# Designing a minibinder against a 2Fe-2S ferredoxin

The target is a 2Fe-2S ferredoxin from Alphaproteobacteria, a member of a family of small iron-sulfur electron carriers. The site combines a cysteine-rich segment, an acidic helix with exposed hydrophobic residues, and the C-terminal tail.

Target sequence: MAQITYVEHDGTRHEVQVATGLTVMEGARDNNLPGIEADCGGACACSTCHVYVDAAWVAQLPGMDEMEKDMLDFAWEPDPERSRLTCQIQVTEAMDGLVVHLPEKQV

Starting minibinder, 90 residues: DEFREAKNEIKELFEKYGIKEAEEIFAMLDEVEELLPKSEREAKRIMKEALFLMREVVLKHFSKEDRIRYFELEPRQIMAAMRIIREAKQ

The predicted pose of the binder on its target:
Amino acid sequence: MAQITYVEHDGTRHEVQVATGLTVMEGARDNNLPGIEADCGGACACSTCHVYVDAAWVAQLPGMDEMEKDMLDFAWEPDPERSRLTCQIQVTEAMDGLVVHLPEKQV
Amino acid sequence: DEFREAKNEIKELFEKYGIKEAEEIFAMLDEVEELLPKSEREAKRIMKEALFLMREVVLKHFSKEDRIRYFELEPRQIMAAMRIIREAKQ
């Protein structure tokens, strides 16, 4: 388990326990958090699962593959420094305390 | 050909809903298809605009099942576009 904090654009915080092996997207979906599409059916590549990773955590996450980079080029207001697709981040115990910031909109 | 295949599958989904905007959106994607080997910057600009129009339509009008299908197809279209861009640079 790792505690992941999802921060909405308006500053509302959701602290969620997510089982290791699930994705950050699945943590949001299983807890019905706004701002990440629950309708992608658990698909592992979803262009609407974009977040900004908190600055304290950017360097600690696994690197992006080329597919994630390509998908992020077409996300709403991508940030090369912080943007990730939550469906590509598989939760590990090292991620306990991870903070991600939900964009204002996915489209 | 991969880009066109994904485009055609997405177009079939849109046809189920009689979307008024679809003709313009898919004309934009036809233009993207022609631009991808020639101008990365312009192709990506037009493609991003088309994607956002499609996403808005999908989230507003599609059933849950069809939204799932659309978001399965969209990455294929994006990856196909990027492959064409990369091959043209070689």
């Amino acid at each position: 388990m790792a505690q992941i904090t999802y921060v909405e654009h308006d500053g509302t915080r959701h602290e969620v326990q997510v089982a290791t092996g699930l994705t950050v997207m699945e943590g949001a979906r299983d807890n019905n958090l706004p701002g990440i599409e629950a309708d992608c059916g658990g698909a592992c590549a979803c262009s609407t699962c974009h977040v900004y990773v908190d600055a304290a955590w950017v360097a600690q996450l696994p690197g992006m593959d080329e597919m994630e980079k390509d998908m992020l080029d077409f996300a709403w207001e991508p940030d090369p420094e912080r943007s990730r697709l939550t469906c590509q981040i598989q939760v590990t115990e090292a991620m306990d305390g991870l903070v991600v910031h939900l964009p204002e909109k996915q489209v | 050909d991969e880009f066109r295949e994904a485009k055609n599958e997405i177009k079939e989904l849109f046809e189920k809903y009689g979307i008024k905007e679809a003709e313009e959106i898919f004309a934009m994607l036809d233009e993207v298809e022609e631009l991808l080997p020639k101008s990365e910057r312009e192709a990506k600009r037009i493609m991003k605009e088309a994607l956002f129009l499609m996403r808005e339509v999908v989230l507003k009008h599609f059933s849950k099942e069809d939204r799932i299908r659309y978001f399965e197809l969209e990455p294929r279209q994006i990856m196909a576009a990027m492959r064409i861009i990369r091959e043209a640079k070689q």

The binder meets this site with helices 3 and 4. Helix 3 lies against target F74, W76 and V107, while helix 4 runs from target D39 past M67 and M71 to E66 and D70.

All structures and binding outcomes here are computed, not measured. Each trial mutates the binder and compares it with the baseline, meaning the best design so far.

## Trial 1: I68W+F71Q+P75F+M82N

All four positions are on helix 4. I68 rests on target D39, F71 on target T48, P75 on target M71 and M82 on target D70.

Predicted binding is about the same, so the baseline stays. W68 adds target G41, F75 adds target A45 and M67, and N82 still meets target D70, while Q71 only grazes target T48 and its neighbors. Gains and losses may cancel, or these positions may simply be tolerant.

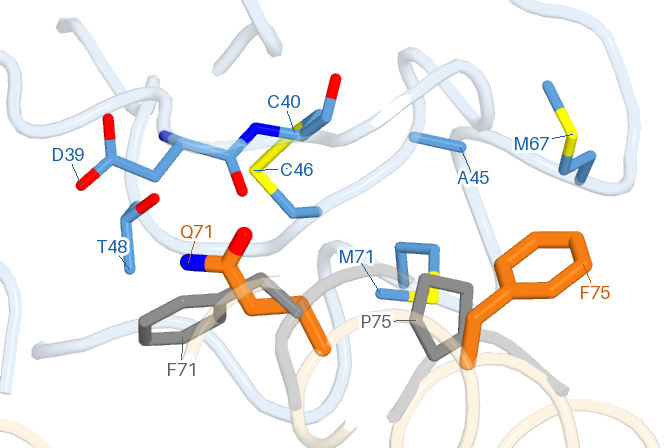
F71Q and P75F near target C40, A45, T48, M67 and M71, with old side chains in gray, new ones in orange and target residues in blue. In every panel, a dashed line is a polar contact in that particular model; only those that persist from model to model count as bonds in the text.

## Trial 2: K48R+K64A

K48 on helix 3 lies against target F74. K64 on helix 4 has no stable contact.

The pair underperforms in silico and is dropped. R48 keeps target F74 and hydrogen-bonds to the backbone of target D73 and A75, while A64 makes no lasting contact. Binder R86 stops packing against target E66. That loss, or removing a positive charge near an acidic target, might outweigh the new hydrogen bonds.

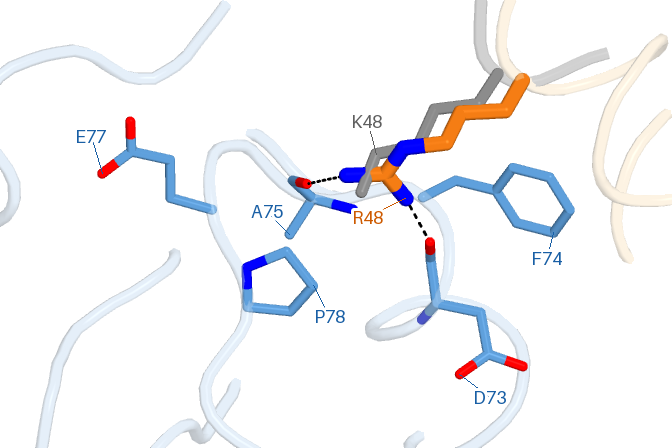
K48R beside target D73, F74 and A75.

## Trial 3: K44P

K44 on helix 3 forms a salt bridge with target D73 and leans on target F74.

This variant is predicted to bind much worse and is discarded. No reliable bound arrangement emerges. Proline removes the charge and the long side chain, and it lacks the backbone NH used in helical hydrogen bonding, so both the contacts and the helix could suffer.

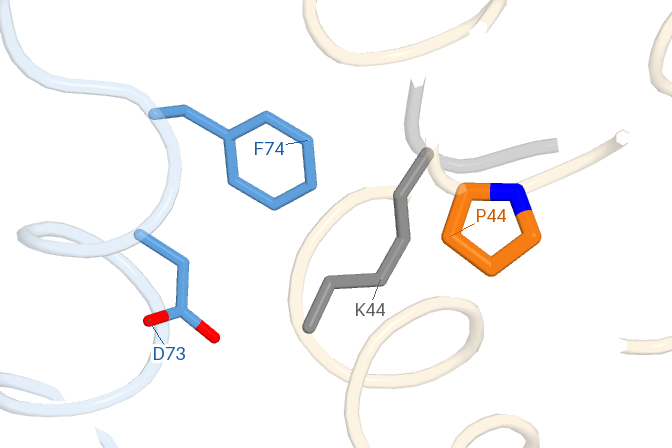
K44P laid onto the baseline's pose, near target D73 and F74.

## Trial 4: L51M

L51 is one of the helix 3 residues surrounding target F74.

The swap underperforms badly in silico, and leucine stays. The complex can no longer be placed with confidence, leaving no contacts to inspect. Methionine is also hydrophobic, so my guess is that leucine's branched shape suits the aromatic ring better than a flexible, unbranched chain does.

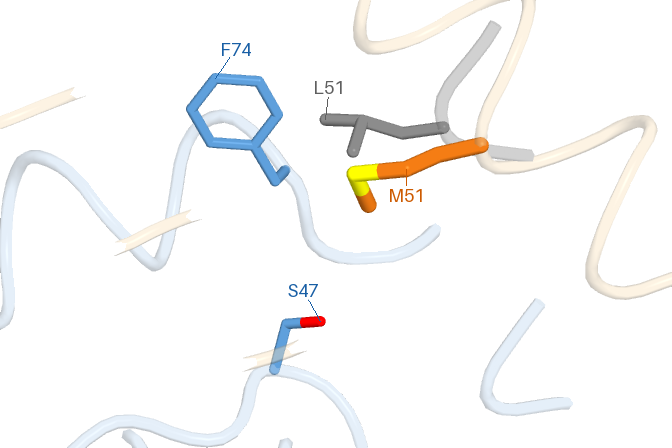
L51M with target S47 and F74.

## Trial 5: M79V

M79 on helix 4 packs against target M67.

Predicted binding is far worse, with no dependable pose, and the baseline is unchanged. Valine may be too short to reach target M67. Its branch next to the backbone also makes it a poorer helix former.

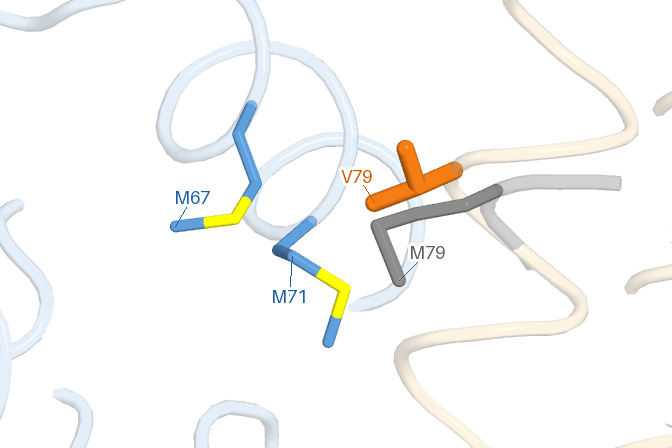
M79V near target M67 and M71.

## Trial 6: L51R+F52D+R55K+F71H

On helix 3, L51 touches target F74 and F52 covers target A75 and W76. R55 hydrogen-bonds to the backbone of target F74 and lies along target V107. On helix 4, F71 meets target T48.

The combination is predicted to bind worse and is set aside. R51 packs against target F74 and bonds to its backbone, K55 trades its own backbone bond for a salt bridge with target E37, and H71 moves to target C40 and C46. D52 only brushes target V107, and binder L59 loses that residue. Thinner hydrophobic coverage is a plausible cause, though no single mutation can be blamed.

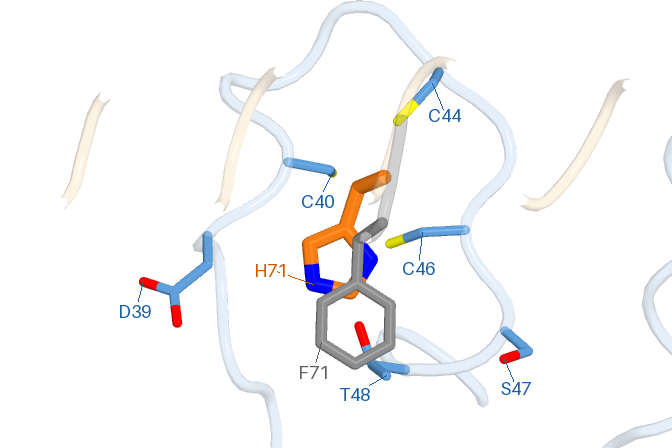
F71H among target D39, C40, C46 and T48.

## Trial 7: M47L+F52Y+K64Y+I68N

M47 on helix 3 touches target F74, and F52 sits on target A75 and W76. On helix 4, K64 has no regular partner and I68 meets target D39.

There is no real change in silico, so none of these is adopted. L47 keeps target F74, Y64 picks up target D39 and N68 shifts to target A43. Y52 has no persistent contact, which suggests that the packing of F52 is dispensable or can be compensated.

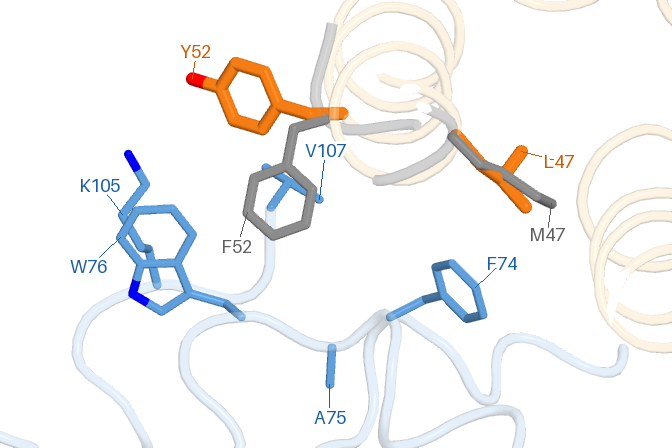
F52Y and M47L near target F74, A75, W76 and V107.

## Trial 8: Q77M

Q77 is on helix 4 and makes no consistent contact with the target.

The mutant outperforms the baseline in silico and replaces it. M77 does not engage the target either, so direct contacts do not explain the gain. Methionine might stabilize the helix or its packing within the binder, helping to position nearby interface residues.

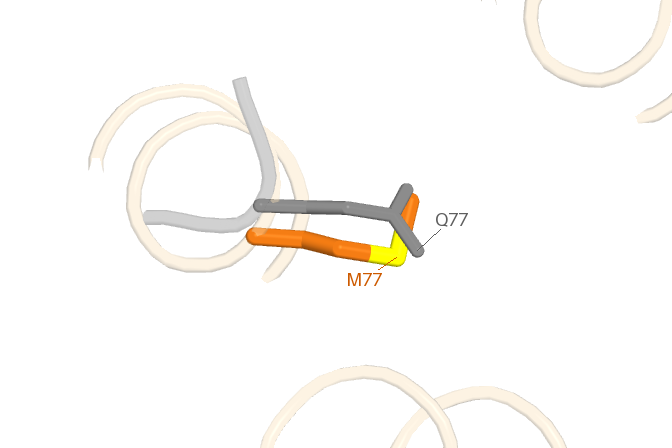
Q77M, with no target residue close enough to be drawn.

## Trial 9: F52M+M82L

In the new baseline, F52 on helix 3 touches target A75, W76 and V107. M82 on helix 4 rests on target D70.

These mutations are predicted to bind much worse and are not kept. M52 loses steady contact, while L82 spreads over target M67, D70 and M71. Elsewhere, binder R55 loses a hydrogen bond to target S47, binder R67 its salt bridge with target D39, and binder F71 its contact with target C40. Since Y52 also disengaged in trial 7 with no net penalty, the wider disturbance may matter more than position 52 alone.

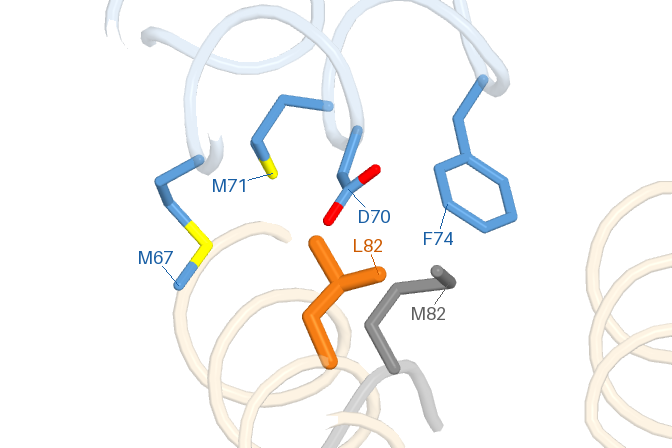
M82L against target M67, D70, M71 and F74.

## Trial 10: K48L+R55F+F71H+R86H

K48 and R55 on helix 3 hydrogen-bond to the backbone of target D73 and F74, respectively, and R55 also bonds to target S47. On helix 4, F71 touches target D39, C40 and T48, and R86 forms salt bridges with target E66 and D70.

The variant underperforms by a wide margin in silico and is rejected. It has no convincing pose. Replacing three basic residues with largely neutral ones probably costs both hydrogen bonds and attraction to the acidic surface.

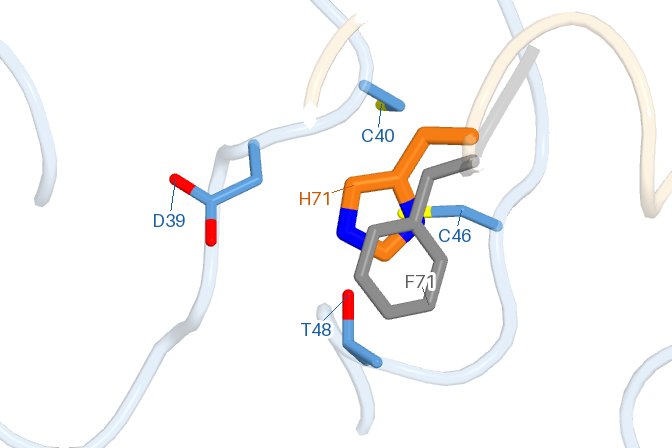
F71H laid onto the baseline's pose, near target D39, C40, C46 and T48.

## Trial 11: K44N+R55Y+L59I+F71L

On helix 3, K44 pairs with target D73, R55 bonds to target S47 and F74, and L59 touches target V107. F71 on helix 4 lies against target D39, C40 and T48.

Predicted binding is again far worse, and the baseline holds. The bound position is too uncertain to read. Asparagine cannot form a salt bridge and tyrosine cannot reproduce arginine's hydrogen bonding, but the two hydrophobic swaps could contribute as well.

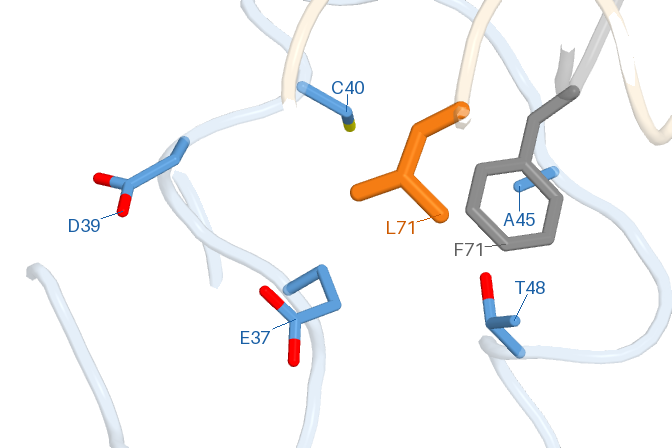
F71L near target D39, C40, A45 and T48.

## Trial 12: I68V

In this baseline, I68 on helix 4 only skims target D39, C40 and G41.

The result is a tie in silico, so isoleucine remains. V68 still grazes target D39 and C40. With tryptophan and asparagine also appearing in neutral variants, this looks like a permissive edge position.

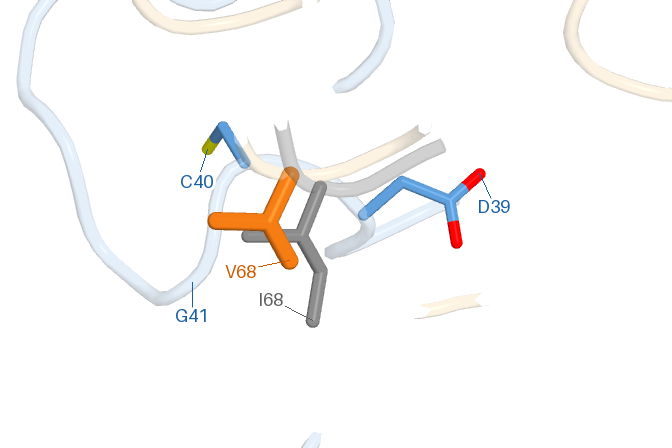
I68V beside target D39, C40 and G41.

## Trial 13: E34K+P75K

E34 on helix 2 has no stable target contact. P75 on helix 4 touches target M71.

The double mutant is predicted to bind better and becomes the baseline. K34 stays out of the interface, while K75 lies against target M67 and M71. Binder L59 gains target D39 and C40, and binder R67 swaps its salt bridge with target D39 for a backbone hydrogen bond to target G41. Binder R55 releases target S47, and binder F71 leaves target C40.

Lysine's hydrocarbon stem can pack against methionines, removing proline may help the helix, and both mutations add positive charge. Their shares cannot be separated here.

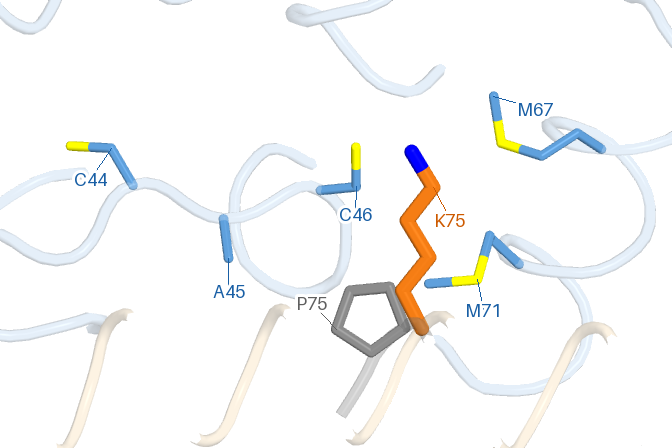
P75K near target A45, C46, M67 and M71.

## Trial 14: R55K+K64E+M79Q+R86H

R55 on helix 3 bonds to the backbone of target F74 and touches target V107. On helix 4, K64 grazes target G41 and G42, M79 meets target M67, and R86 pairs with target E66 and D70.

This set underperforms heavily in silico and goes no further. The binder shifts, and K55 bonds to the backbone of target V107 instead. E64 is disengaged, Q79 hardly reaches target M67, and H86 has only a hydrogen bond to target D70. Binder K48 loses its bond to target A75, and binder F52 loses target W76 and V107. Reduced positive charge and weaker packing probably both contribute.

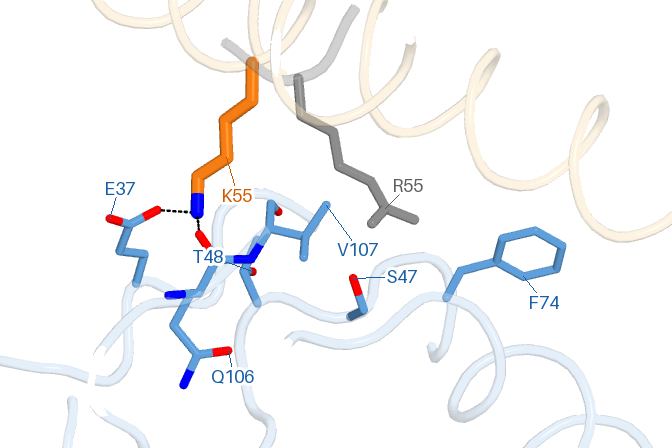
R55K with target E37, S47, F74 and V107.

## Trial 15: I78N

I78 on helix 4 packs against target M71 and F74.

The mutant is predicted to bind far worse, so isoleucine is retained. N78 touches the same residues, but a polar amide between hydrophobic side chains likely gives up water without finding hydrogen-bond partners. Binder K44 also stops packing against target D73, and binder R67 loses its bond to target G41.

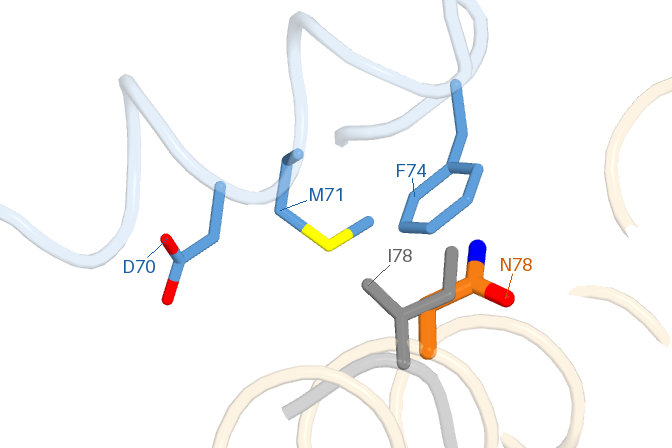
I78N beside target D70, M71 and F74.

## Trial 16: K75S

K75 on helix 4 lies across target M67 and M71.

Serine underperforms in silico, and lysine stays. S75 hydrogen-bonds to the backbone of target A45 but leaves both methionines. Binder L59, R55 and R67 largely revert to their contacts from before trial 13. This suggests that lysine offers more than the absence of proline. Phenylalanine reached both methionines in trial 1 without a net gain, so charge may matter alongside length.

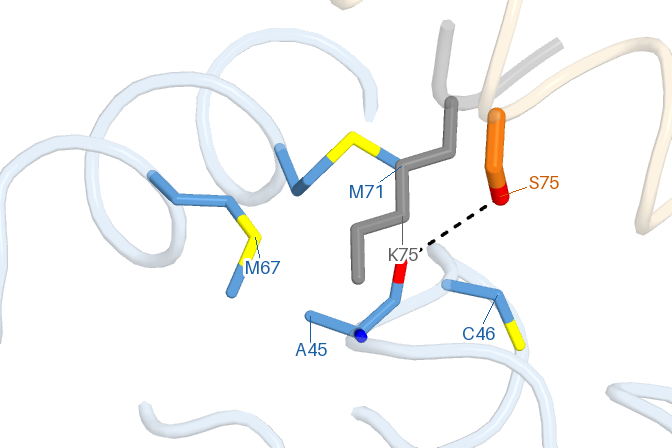
K75S near target A45, C46, M67 and M71.

## Trial 17: E23K+M47L+E56R+I68V

E23 on helix 2 and E56 on helix 3 have no steady target contacts. M47 on helix 3 touches target F74, and I68 on helix 4 now rests on target A43.

The combination outperforms the baseline in silico and is carried forward. R56 gains target V107, L47 and V68 keep their predecessors' partners, and K23 remains out of contact. M47L and I68V both appeared in neutral trials, so the charge reversals are the likelier contributors, although neither is tested alone.

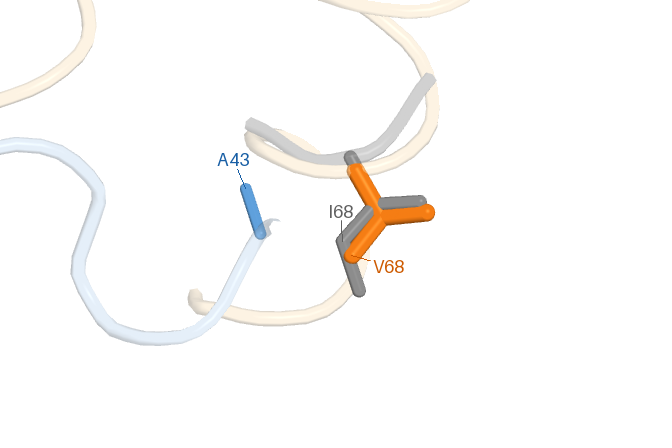
I68V next to target A43.

## What this target wants from a binder

The best design comes from trial 17 and carries E23K+E34K+M47L+E56R+I68V+P75K+Q77M. It is predicted to bind far better than the starting design, with a confidently modelled interface.

Final sequence: DEFREAKNEIKELFEKYGIKEAKEIFAMLDEVEKLLPKSEREAKRILKEALFLMRRVVLKHFSKEDRVRYFELEKRMIMAAMRIIREAKQ

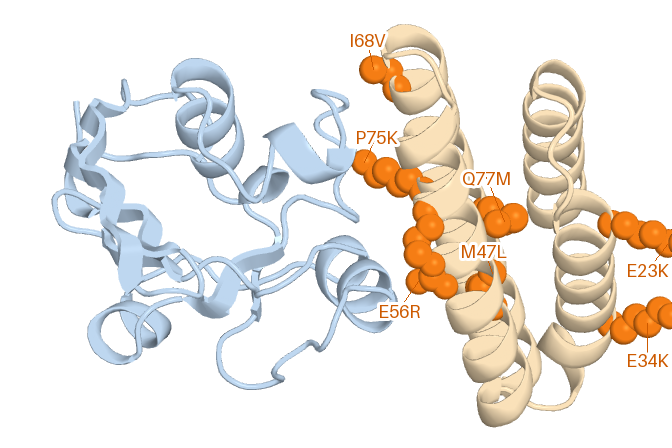
The whole final complex, with the target in pale blue, the binder in pale orange and side chains that differ from the start as orange spheres.

The predictions favor a hydrophobic center around target F74, M71 and M67. Binder L51, I78 and M79 are the best-supported choices, since a single substitution at each is very costly in silico. Binder position 47 accepts leucine or methionine, and position 75 does best with lysine, which reaches the target methionines.

Around that center, they favor long, basic side chains. Binder K44 pairs with target D73, binder R86 with target E66 and D70, and binder K48 and R55 bond to the target backbone around F74. Evidence for the last three comes only from combined mutations. Extra positive charge at binder positions 23, 34 and 56 accompanies predicted gains, and methionine at 77 helps without touching the target. Binder position 68 appears to allow the most freedom.

The modelled results argue against proline at binder position 44, a polar amide at 78, shortening 79, or stripping away basic residues. Even a mild-looking swap such as L51M can be costly, and a new hydrogen bond need not make up for lost packing.